Large ribosomal subunit protein bL19 from Clostridium beijerinckii poses a problem of mixed chemistry. The site spans a helix, strands and loops where nonpolar side chains lie among charged ones, so a partner must bury greasy surface without stranding charges away from water.

Target sequence: MNEIIRAIEAEQIRTDLPKFAIGDTIKVYVKIQEGNKERVQMFEGTVIKKQNGGLRETFTVRRVAYGTGVERTFPMNAPIIDKIEIARKGKVRRAKLYYLRDRVGKSAKVKELLTR

Starting 72-residue minibinder, two helices joined by a loop: KEELLRELIEYLTRENAEAYRSFFDANSPPSSSSYDYGDDDDDFDRLLMKQMAEHYAQRLIKNIKKAIKYLQ

Predicted structure:
């Protein structure tokens, strides 16, 4: 049982995408079908989460559009993804990612320094 | 062997449903912007969800066919 499942899942794992990490800004190019035609639409944002592993791996990308945060979760291995480009490598270390999630307001960085 | 095929189909069906549900739940919150009037992004979200639903349906069929092929 497990050998056959592993074979089926291994055939579906993509190896053509760049390896990116949480904190990186990436461009996700998604193939959208409109009737009989395909177009590619790009979603650019910062990787904030990666979940699961193997075939079920997903990642979440966040960007701000017109003052509203937009998050989209994509399956890593889905064929709908045309390609991924790394626009910026993350400059934020892991400790600062906790800091961003805490969201103590606009002065969170300065507040952390001042509260010492 | 027939029991093995049945177990494989049950596993593949459950795994596929769980993967789709996880994708759907992650994208369900009103993070898709219904407030963006005149923006093509509303069509993008709708089309994305539709295409991923179709993808997971086709994925299941493909996986079941592969399981049958492996047992022949």
């Amino acid at each position: 049982m497990n050998e056959i499942i592993r074979a089926i899942e291994a055939e579906q794992i993509r190896t053509d995408l760049p390896k990116f990490a949480i904190g990186d800004t990436i461009k996700v190019y998604v193939k959208i079908q409109e009737g009989n035609k395909e177009r590619v639409q790009m979603f650019e944002g910062t990787v904030i989460k990666k979940q699961n592993g193997g075939l079920r791996e997903t990642f979440t990308v966040r960007r701000v559009a017109y003052g509203t945060g937009v998050e989209r979760t994509f399956p890593m291995n889905a064929p709908i993804i045309d390609k991924i480009e790394i626009a910026r490598k993350g400059k934020v270390r892991r400790a600062k990612l906790y800091y961003l999630r805490d969201r103590v307001g606009k002065s969170a960085k300065v507040k952390e320094l001042l509260t010492r | 062997k027939e029991e093995l095929l049945r177990e494989l189909i049950e596993y593949l069906t459950r795994e596929n449903a769980e993967a789709y549900r996880s994708f759907f739940d992650a994208n369900s919150p009103p993070s898709s912007s219904s407030y963006d009037y005149g923006d093509d992004d509303d069509d993008f979200d709708r089309l994305l969800m539709k295409q991923m639903a179709e993808h997971y349906a086709q994925r299941l069929i493909k996986n079941i066919k592969k399981a049958i092929k492996y047992l022949q």

All structures and effects on binding here come from computation, not experiment. Target residues are always marked as such; the rest are the binder's.

Q: H55 in helix 2 rests on target P79, while loop residues S32 and Y35 have no stable partner. Is complex formation favoured or disfavoured by S32→E, Y35→E and H55→F?

A: Neither, by prediction, so the starting design remains the current lead. F55 covers target A78 and P79, and the glutamates find no partner.

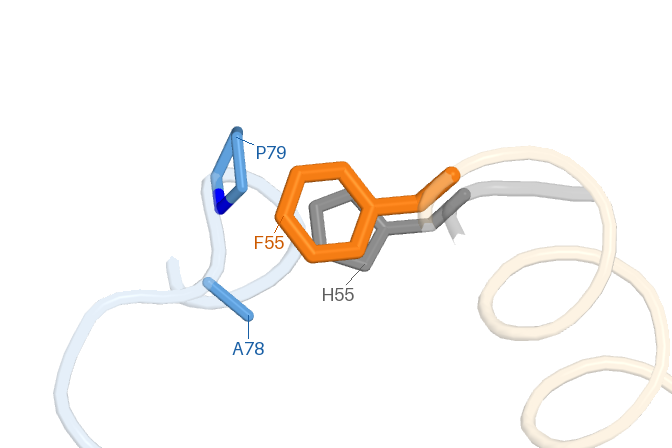
H55→F beside target A78 and P79, with the old side chain gray, the new one orange and target residues blue. Each close-up shows one of several predicted models, with close polar atoms joined by dashes; some don't hold up in repeat predictions, and the text doesn't count them.

Q: L8 in helix 1 meets target M1, I4 and I5; L48 in helix 2 grazes target V30, I32 and I80. Do L8→I and L48→F leave binding intact?

A: Yes, and predicted binding improves slightly, so both are kept. I8 retains only target I4, but F48 settles against target V30, R72, F74 and I80. The ring probably fills this largely nonpolar patch better, though neither edit is tested alone.

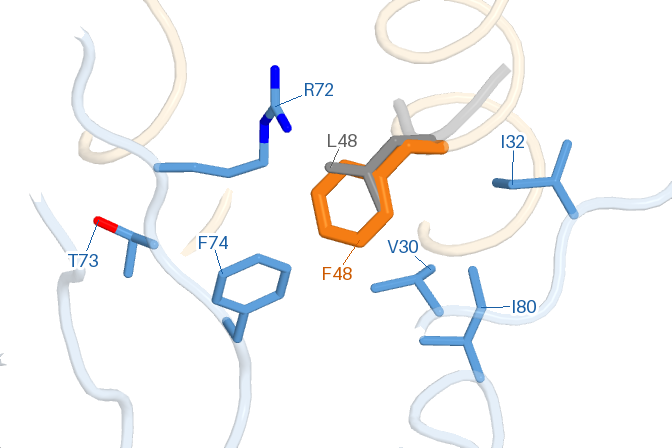
L48→F among target V30, I32, R72, F74 and I80.

Q: S22 grazes target N52, F44 covers target V30, I32, Q41 and R72, and R59 leans on target L55. With S22→D, F44→L and R59→W, is binding better or worse than the current lead's?

A: Worse; predicted binding drops. D22 pairs with target R56 and W59 hydrogen-bonds to target Q12, but L44 hardly reaches the strands. Losing the ring's packing may outweigh those gains.

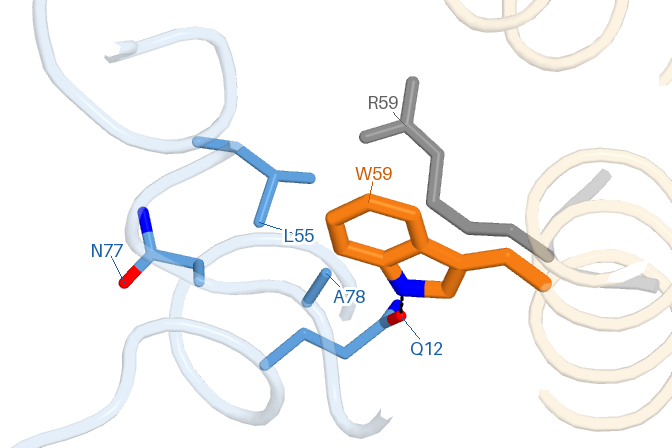
R59→W near target Q12, L55, N77 and A78.

Q: H55 lies on target A78 and P79, while D36 in the loop and K62 in helix 2 lack partners. Would ordering D36→A, H55→F and K62→F give me a better binder?

A: Yes, a better one is predicted, and it becomes the current lead. F55 keeps the same neighbours, F62 reaches target Q12, and R59 gains a hydrogen bond to that glutamine. Since H55→F earlier appears in a neutral variant, the new contacts at target Q12 are a plausible cause.

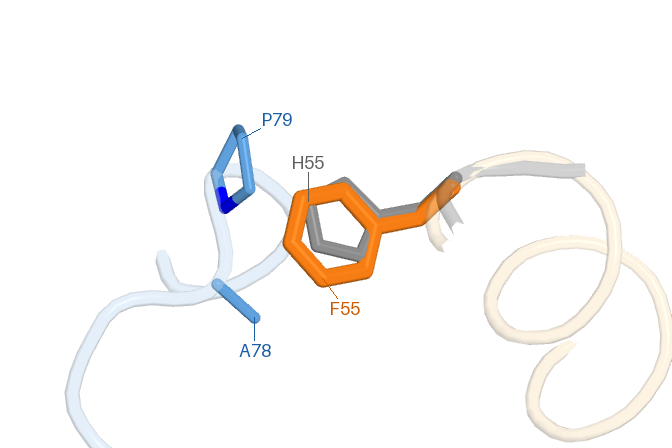
H55→F with target A78 and P79.

Q: E15 forms a salt bridge with target R56, and R59 engages target Q12 and L55. If I introduce E15→Y and R59→A, what happens to binding?

A: Computed binding decreases sharply. Y15 lies against target L55 and R56, bonding to the latter's backbone, while A59 loses contact and F62 leaves target Q12. Tyrosine apparently cannot make up for the lost charge pair and arginine contacts.

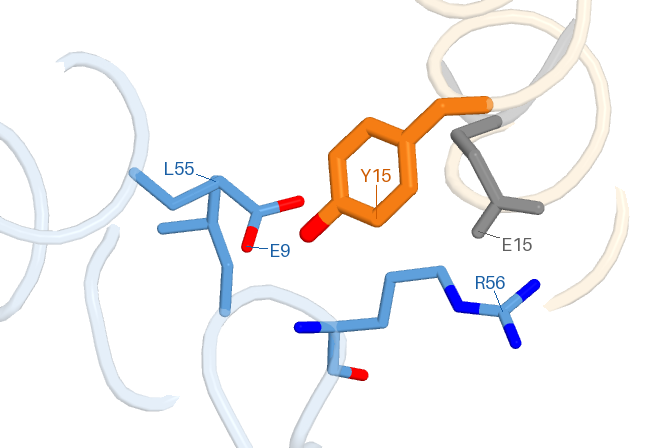
E15→Y near target E9, L55 and R56.

Q: F44 covers the target strands, and R59 and N63 both hydrogen-bond to target Q12. After F44→W, R59→S and N63→Y, how well does this binder bind?

A: Less well, the model suggests. W44 preserves the packing and bonds to target Q41, and Y63 meets target Q12 and L55, but S59 scarcely reaches. Losing the hydrogen bonds to target Q12 may be the cost.

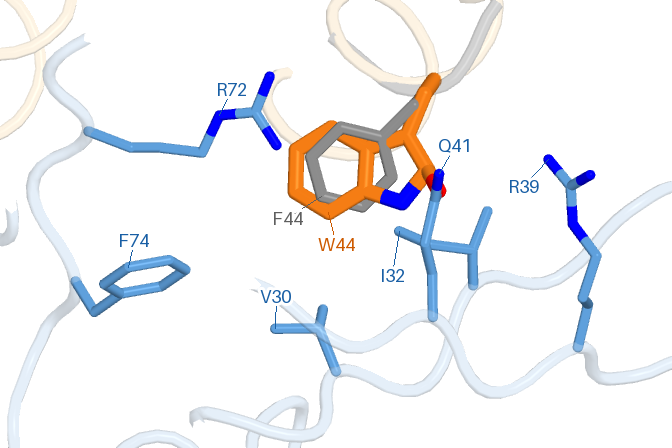
F44→W among target V30, I32, Q41 and R72.

Q: F48 fills the patch around target F74, R59 engages target Q12 and L55, and K66 touches target I8 and pairs with target E11. Do F48→D, R59→D and K66→Q favour or disfavour complex formation?

A: It is strongly disfavoured in the prediction. No reliable arrangement emerges, so new contacts cannot be read. A carboxylate on nonpolar surface and a removed salt bridge are plausible penalties.

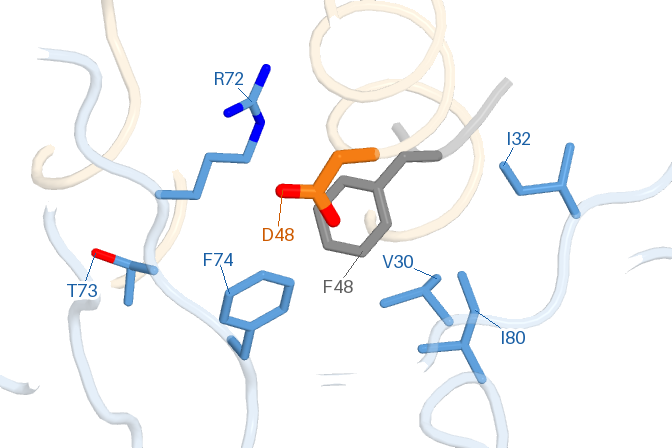
F48→D with target V30, I32, R72, F74 and I80.

Q: A17 in helix 1, S28 in the loop and D39 in helix 2 make no lasting target contact. Does binding survive A17→D, S28→P and D39→P?

A: Yes, modelled binding is essentially untouched, and the current lead stands. The replacements also stay off the target, which probably explains the tolerance.

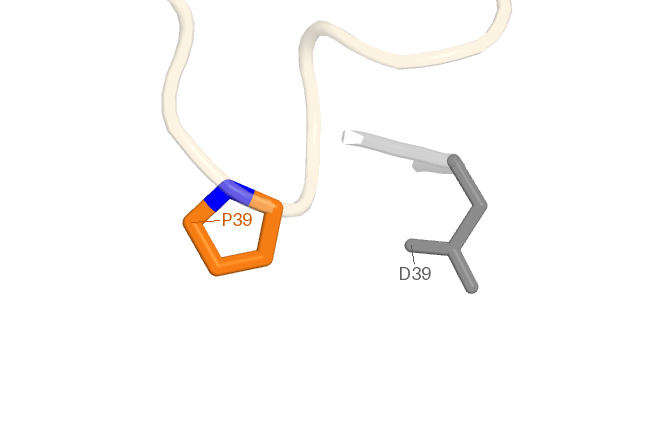
D39→P, with the old binder laid onto the new pose and no target residue close enough to draw.

Q: E15 pairs with target R56, N27 bonds to the backbone of target T73, and D45 pairs with target R72. Is a variant with E15→Q, N27→T and D45→Y better or worse?

A: Worse; expected binding drops. Q15 still hydrogen-bonds to target R56, but T27 only brushes target T73 and Y45 has no partner. Weakened polar pairing is the likely cause, with no single edit isolated.

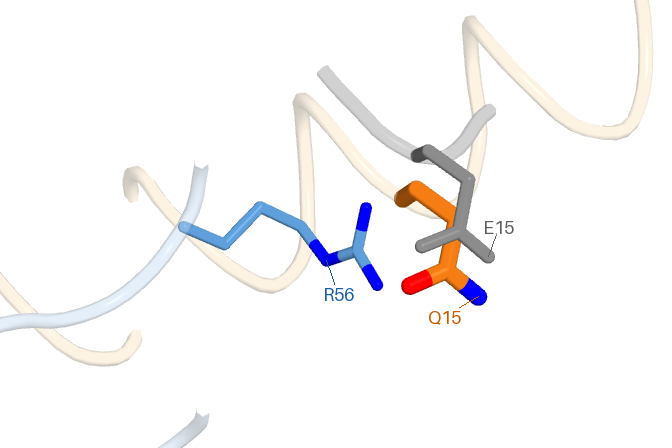
E15→Q beside target R56.

Q: Q51 touches target I32 and I80 and bonds to the backbone of target Q33. Y70 lies along target I4, A7 and I8 and bonds to target E11. Would Q51→S and Y70→M give me a better binder?

A: No, a worse one is predicted. S51 merely grazes target I80, and M70 keeps only target I4 and I8. Serine seems too short for the backbone bond, and methionine lacks tyrosine's hydroxyl.

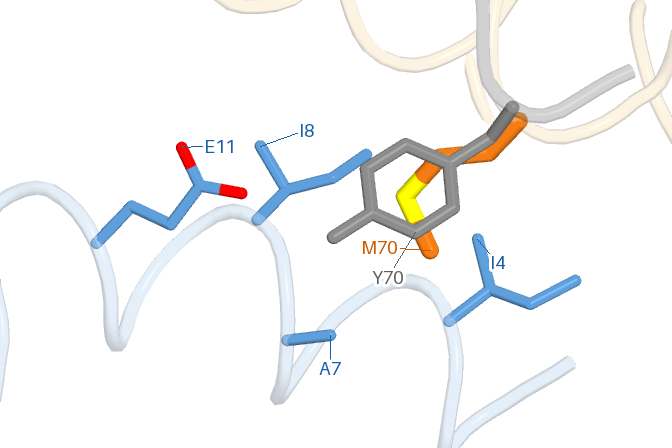
Y70→M alongside target I4, A7, I8 and E11.

Q: Neither P30 in the loop nor D43 in helix 2 holds the target. What happens if I introduce P30→Y and D43→R?

A: Predicted binding increases slightly, and both edits carry forward. Y30 stays free, while R43 forms a salt bridge with target E34. Offering this acid a long, positive side chain plausibly helps.

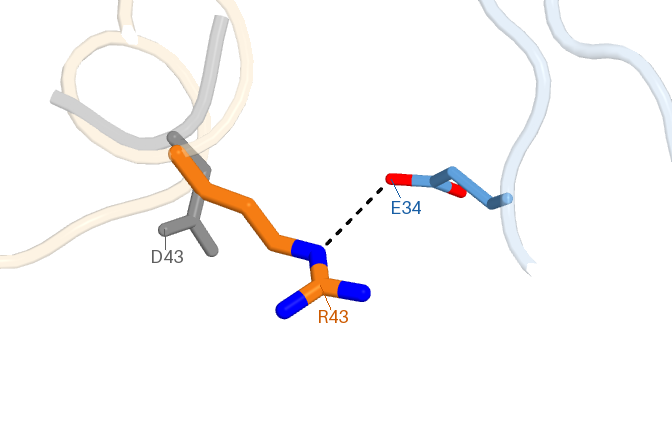
D43→R beside target E34.

Q: S31 in the loop has no partner, and D41 brushes target Q41. After S31→E and D41→E, how well does the design bind?

A: About as well as before, by computation, so neither is kept. E31 stays free and the longer E41 pairs with target R63, a bridge that may be too exposed to add much.

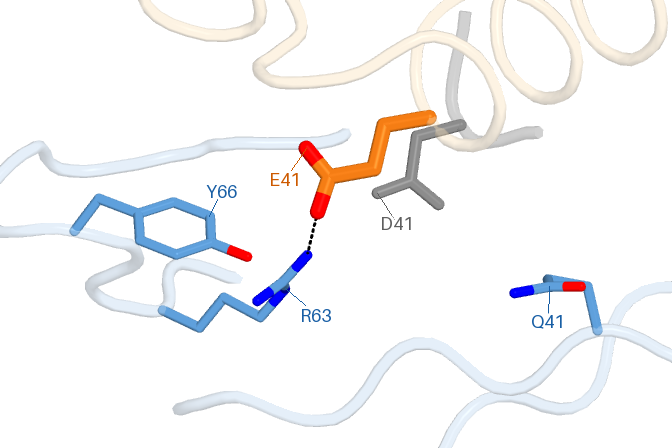
D41→E near target Q41, R63 and Y66.

Q: E10 in helix 1 and D39 sit clear of the target, while D41 skims target Q41. Is complex formation favoured or disfavoured by E10→A, D39→P and D41→E?

A: Slightly favoured in the model, making this the current lead. None of the new residues holds the target steadily, so contacts do not explain the gain.

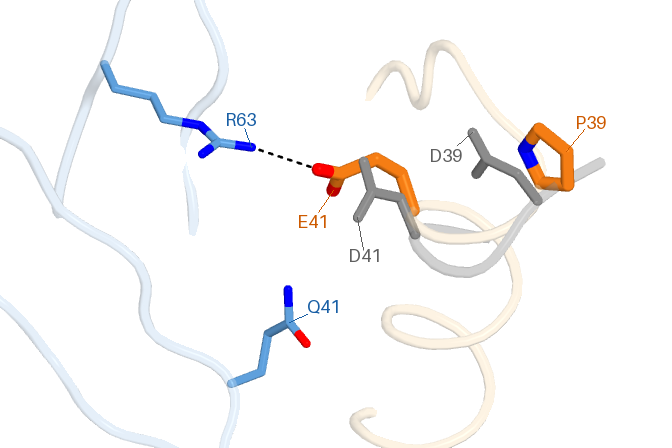
D41→E and D39→P with target Q41 and R63.

Q: R43 pairs with target E34 near the like charge of target R39, Y56 grazes target P75, and F62 rests on target Q12. Do R43→W, Y56→M and F62→L leave binding intact?

A: No, they impair predicted binding. The binder shifts: W43 occupies target V30, I32 and Q41, F44 loses target I32 and Q41, and M56 and L62 lack partners. Tryptophan may be competing with F44 for the same surface.

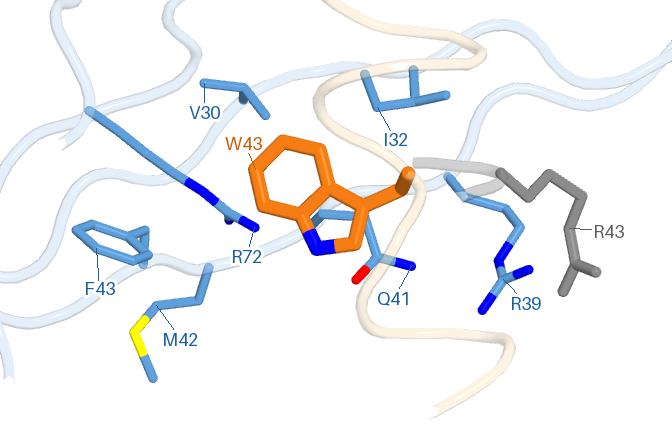
R43→W among target V30, I32, R39 and Q41.

Q: P39 and D42, early in helix 2, have no firm target contact. I'm deciding whether to order the variant with P39→G and D42→V. How does it bind compared with the current lead?

A: Predicted binding is about the same, and the current lead stays. Both replacements remain unengaged, suggesting tolerant positions.

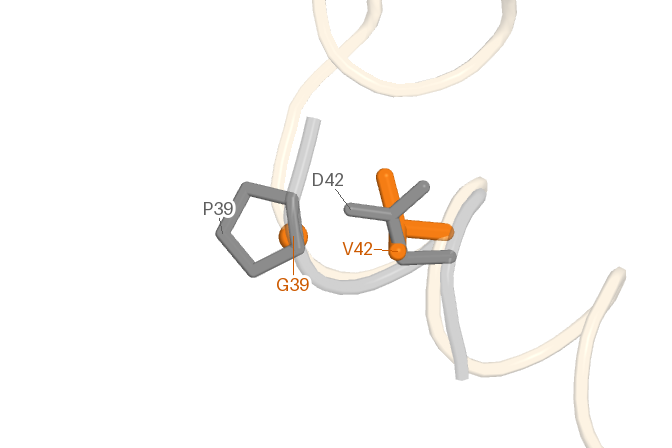
P39→G and D42→V, with no target residue near enough to draw.

Q: A17 is free of the target, and D45 pairs with target R72. Would ordering A17→D and D45→H get me a better binder?

A: No, an equivalent one by prediction, so it is set aside. D17 stays free and H45 only skims target R72, but E41 takes over the salt bridge, perhaps compensating.

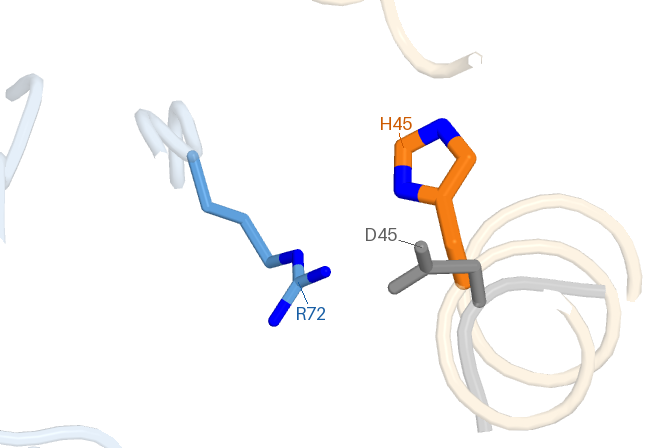
D45→H beside target R72.

Q: Y35 has no steady partner, and D45 bridges to target R72. What happens to binding with Y35→P and D45→R?

A: Computed binding stays put, as does the current lead. P35 brushes target Y66, and R45 puts positive charge near target R72. Tolerance of this reversal suggests the original bridge is dispensable.

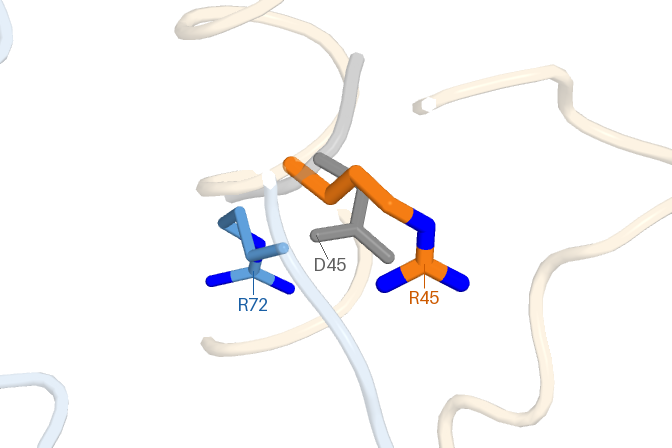
D45→R beside target R72.

Q: L47 meets target I32 and E34, and F48 sits on target V30, R72, F74 and I80. After L47→Y and F48→E, how well does the design bind?

A: Probably less well, according to the model. Y47 makes only glancing contact. E48 pairs with target R72 and touches target I32 and I80, but leaves target V30 and F74. A salt bridge seems a poor trade for nonpolar packing.

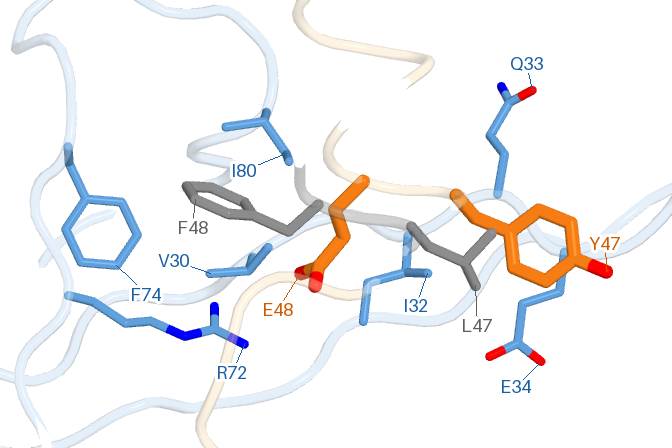
F48→E and L47→Y among target V30, I32, E34, R72, F74 and I80.

Q: E41 has no stable partner, while F48 covers target V30, R72, F74 and I80. Do E41→Y and F48→Y favour or disfavour complex formation?

A: Neither; predicted formation is unaffected, and the edits are not kept. Y41 grazes target R63. Y48 preserves the ring's contacts and bonds to the backbone of target T73, suggesting that the ring matters more than the hydroxyl.

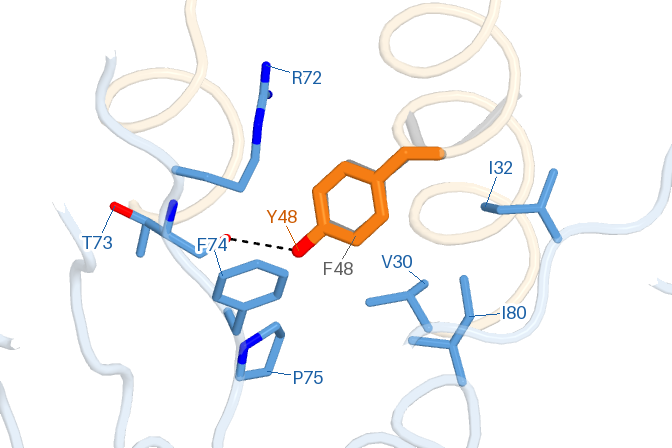
F48→Y among target V30, R72, T73, F74 and I80.

The best design overall carries L8→I, E10→A, P30→Y, D36→A, D39→P, D41→E, D43→R, L48→F, H55→F and K62→F. It is predicted to bind far better than the start, with moderate confidence in the modelled interface.

Final sequence: KEELLREIIAYLTRENAEAYRSFFDANSPYSSSSYAYGPDEDRFDRLFMKQMAEFYAQRLIFNIKKAIKYLQ

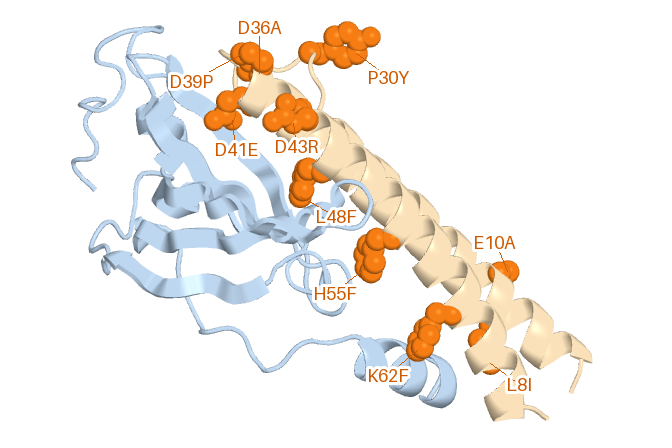
The final complex, target pale blue and binder pale orange, with side chains that differ from the start as orange spheres.

The predictions favour aromatic rings at binder positions 44 and 48, over the target strands around V30, I32 and F74, with M52 and F55 covering the target loop around A78. Along the target helix, they favour nonpolar packing from the binder's I8, F62 and Y70, supported by N63 bonding to target Q12 and K66 pairing with target E11. The preferred designs also keep N27 and Q51 for backbone hydrogen bonds, acids at 15 and 18 facing target R56, and R43 facing target E34. Every variant that replaces R59 fares worse, though none changes it alone.

The binder's loop and position 45 appear more forgiving. With the caveat that edits come in groups, the predictions argue against acids at 48, smaller side chains at 44 or 51, losing the tyrosine at 70, and a bulky ring at 43 that crowds F44.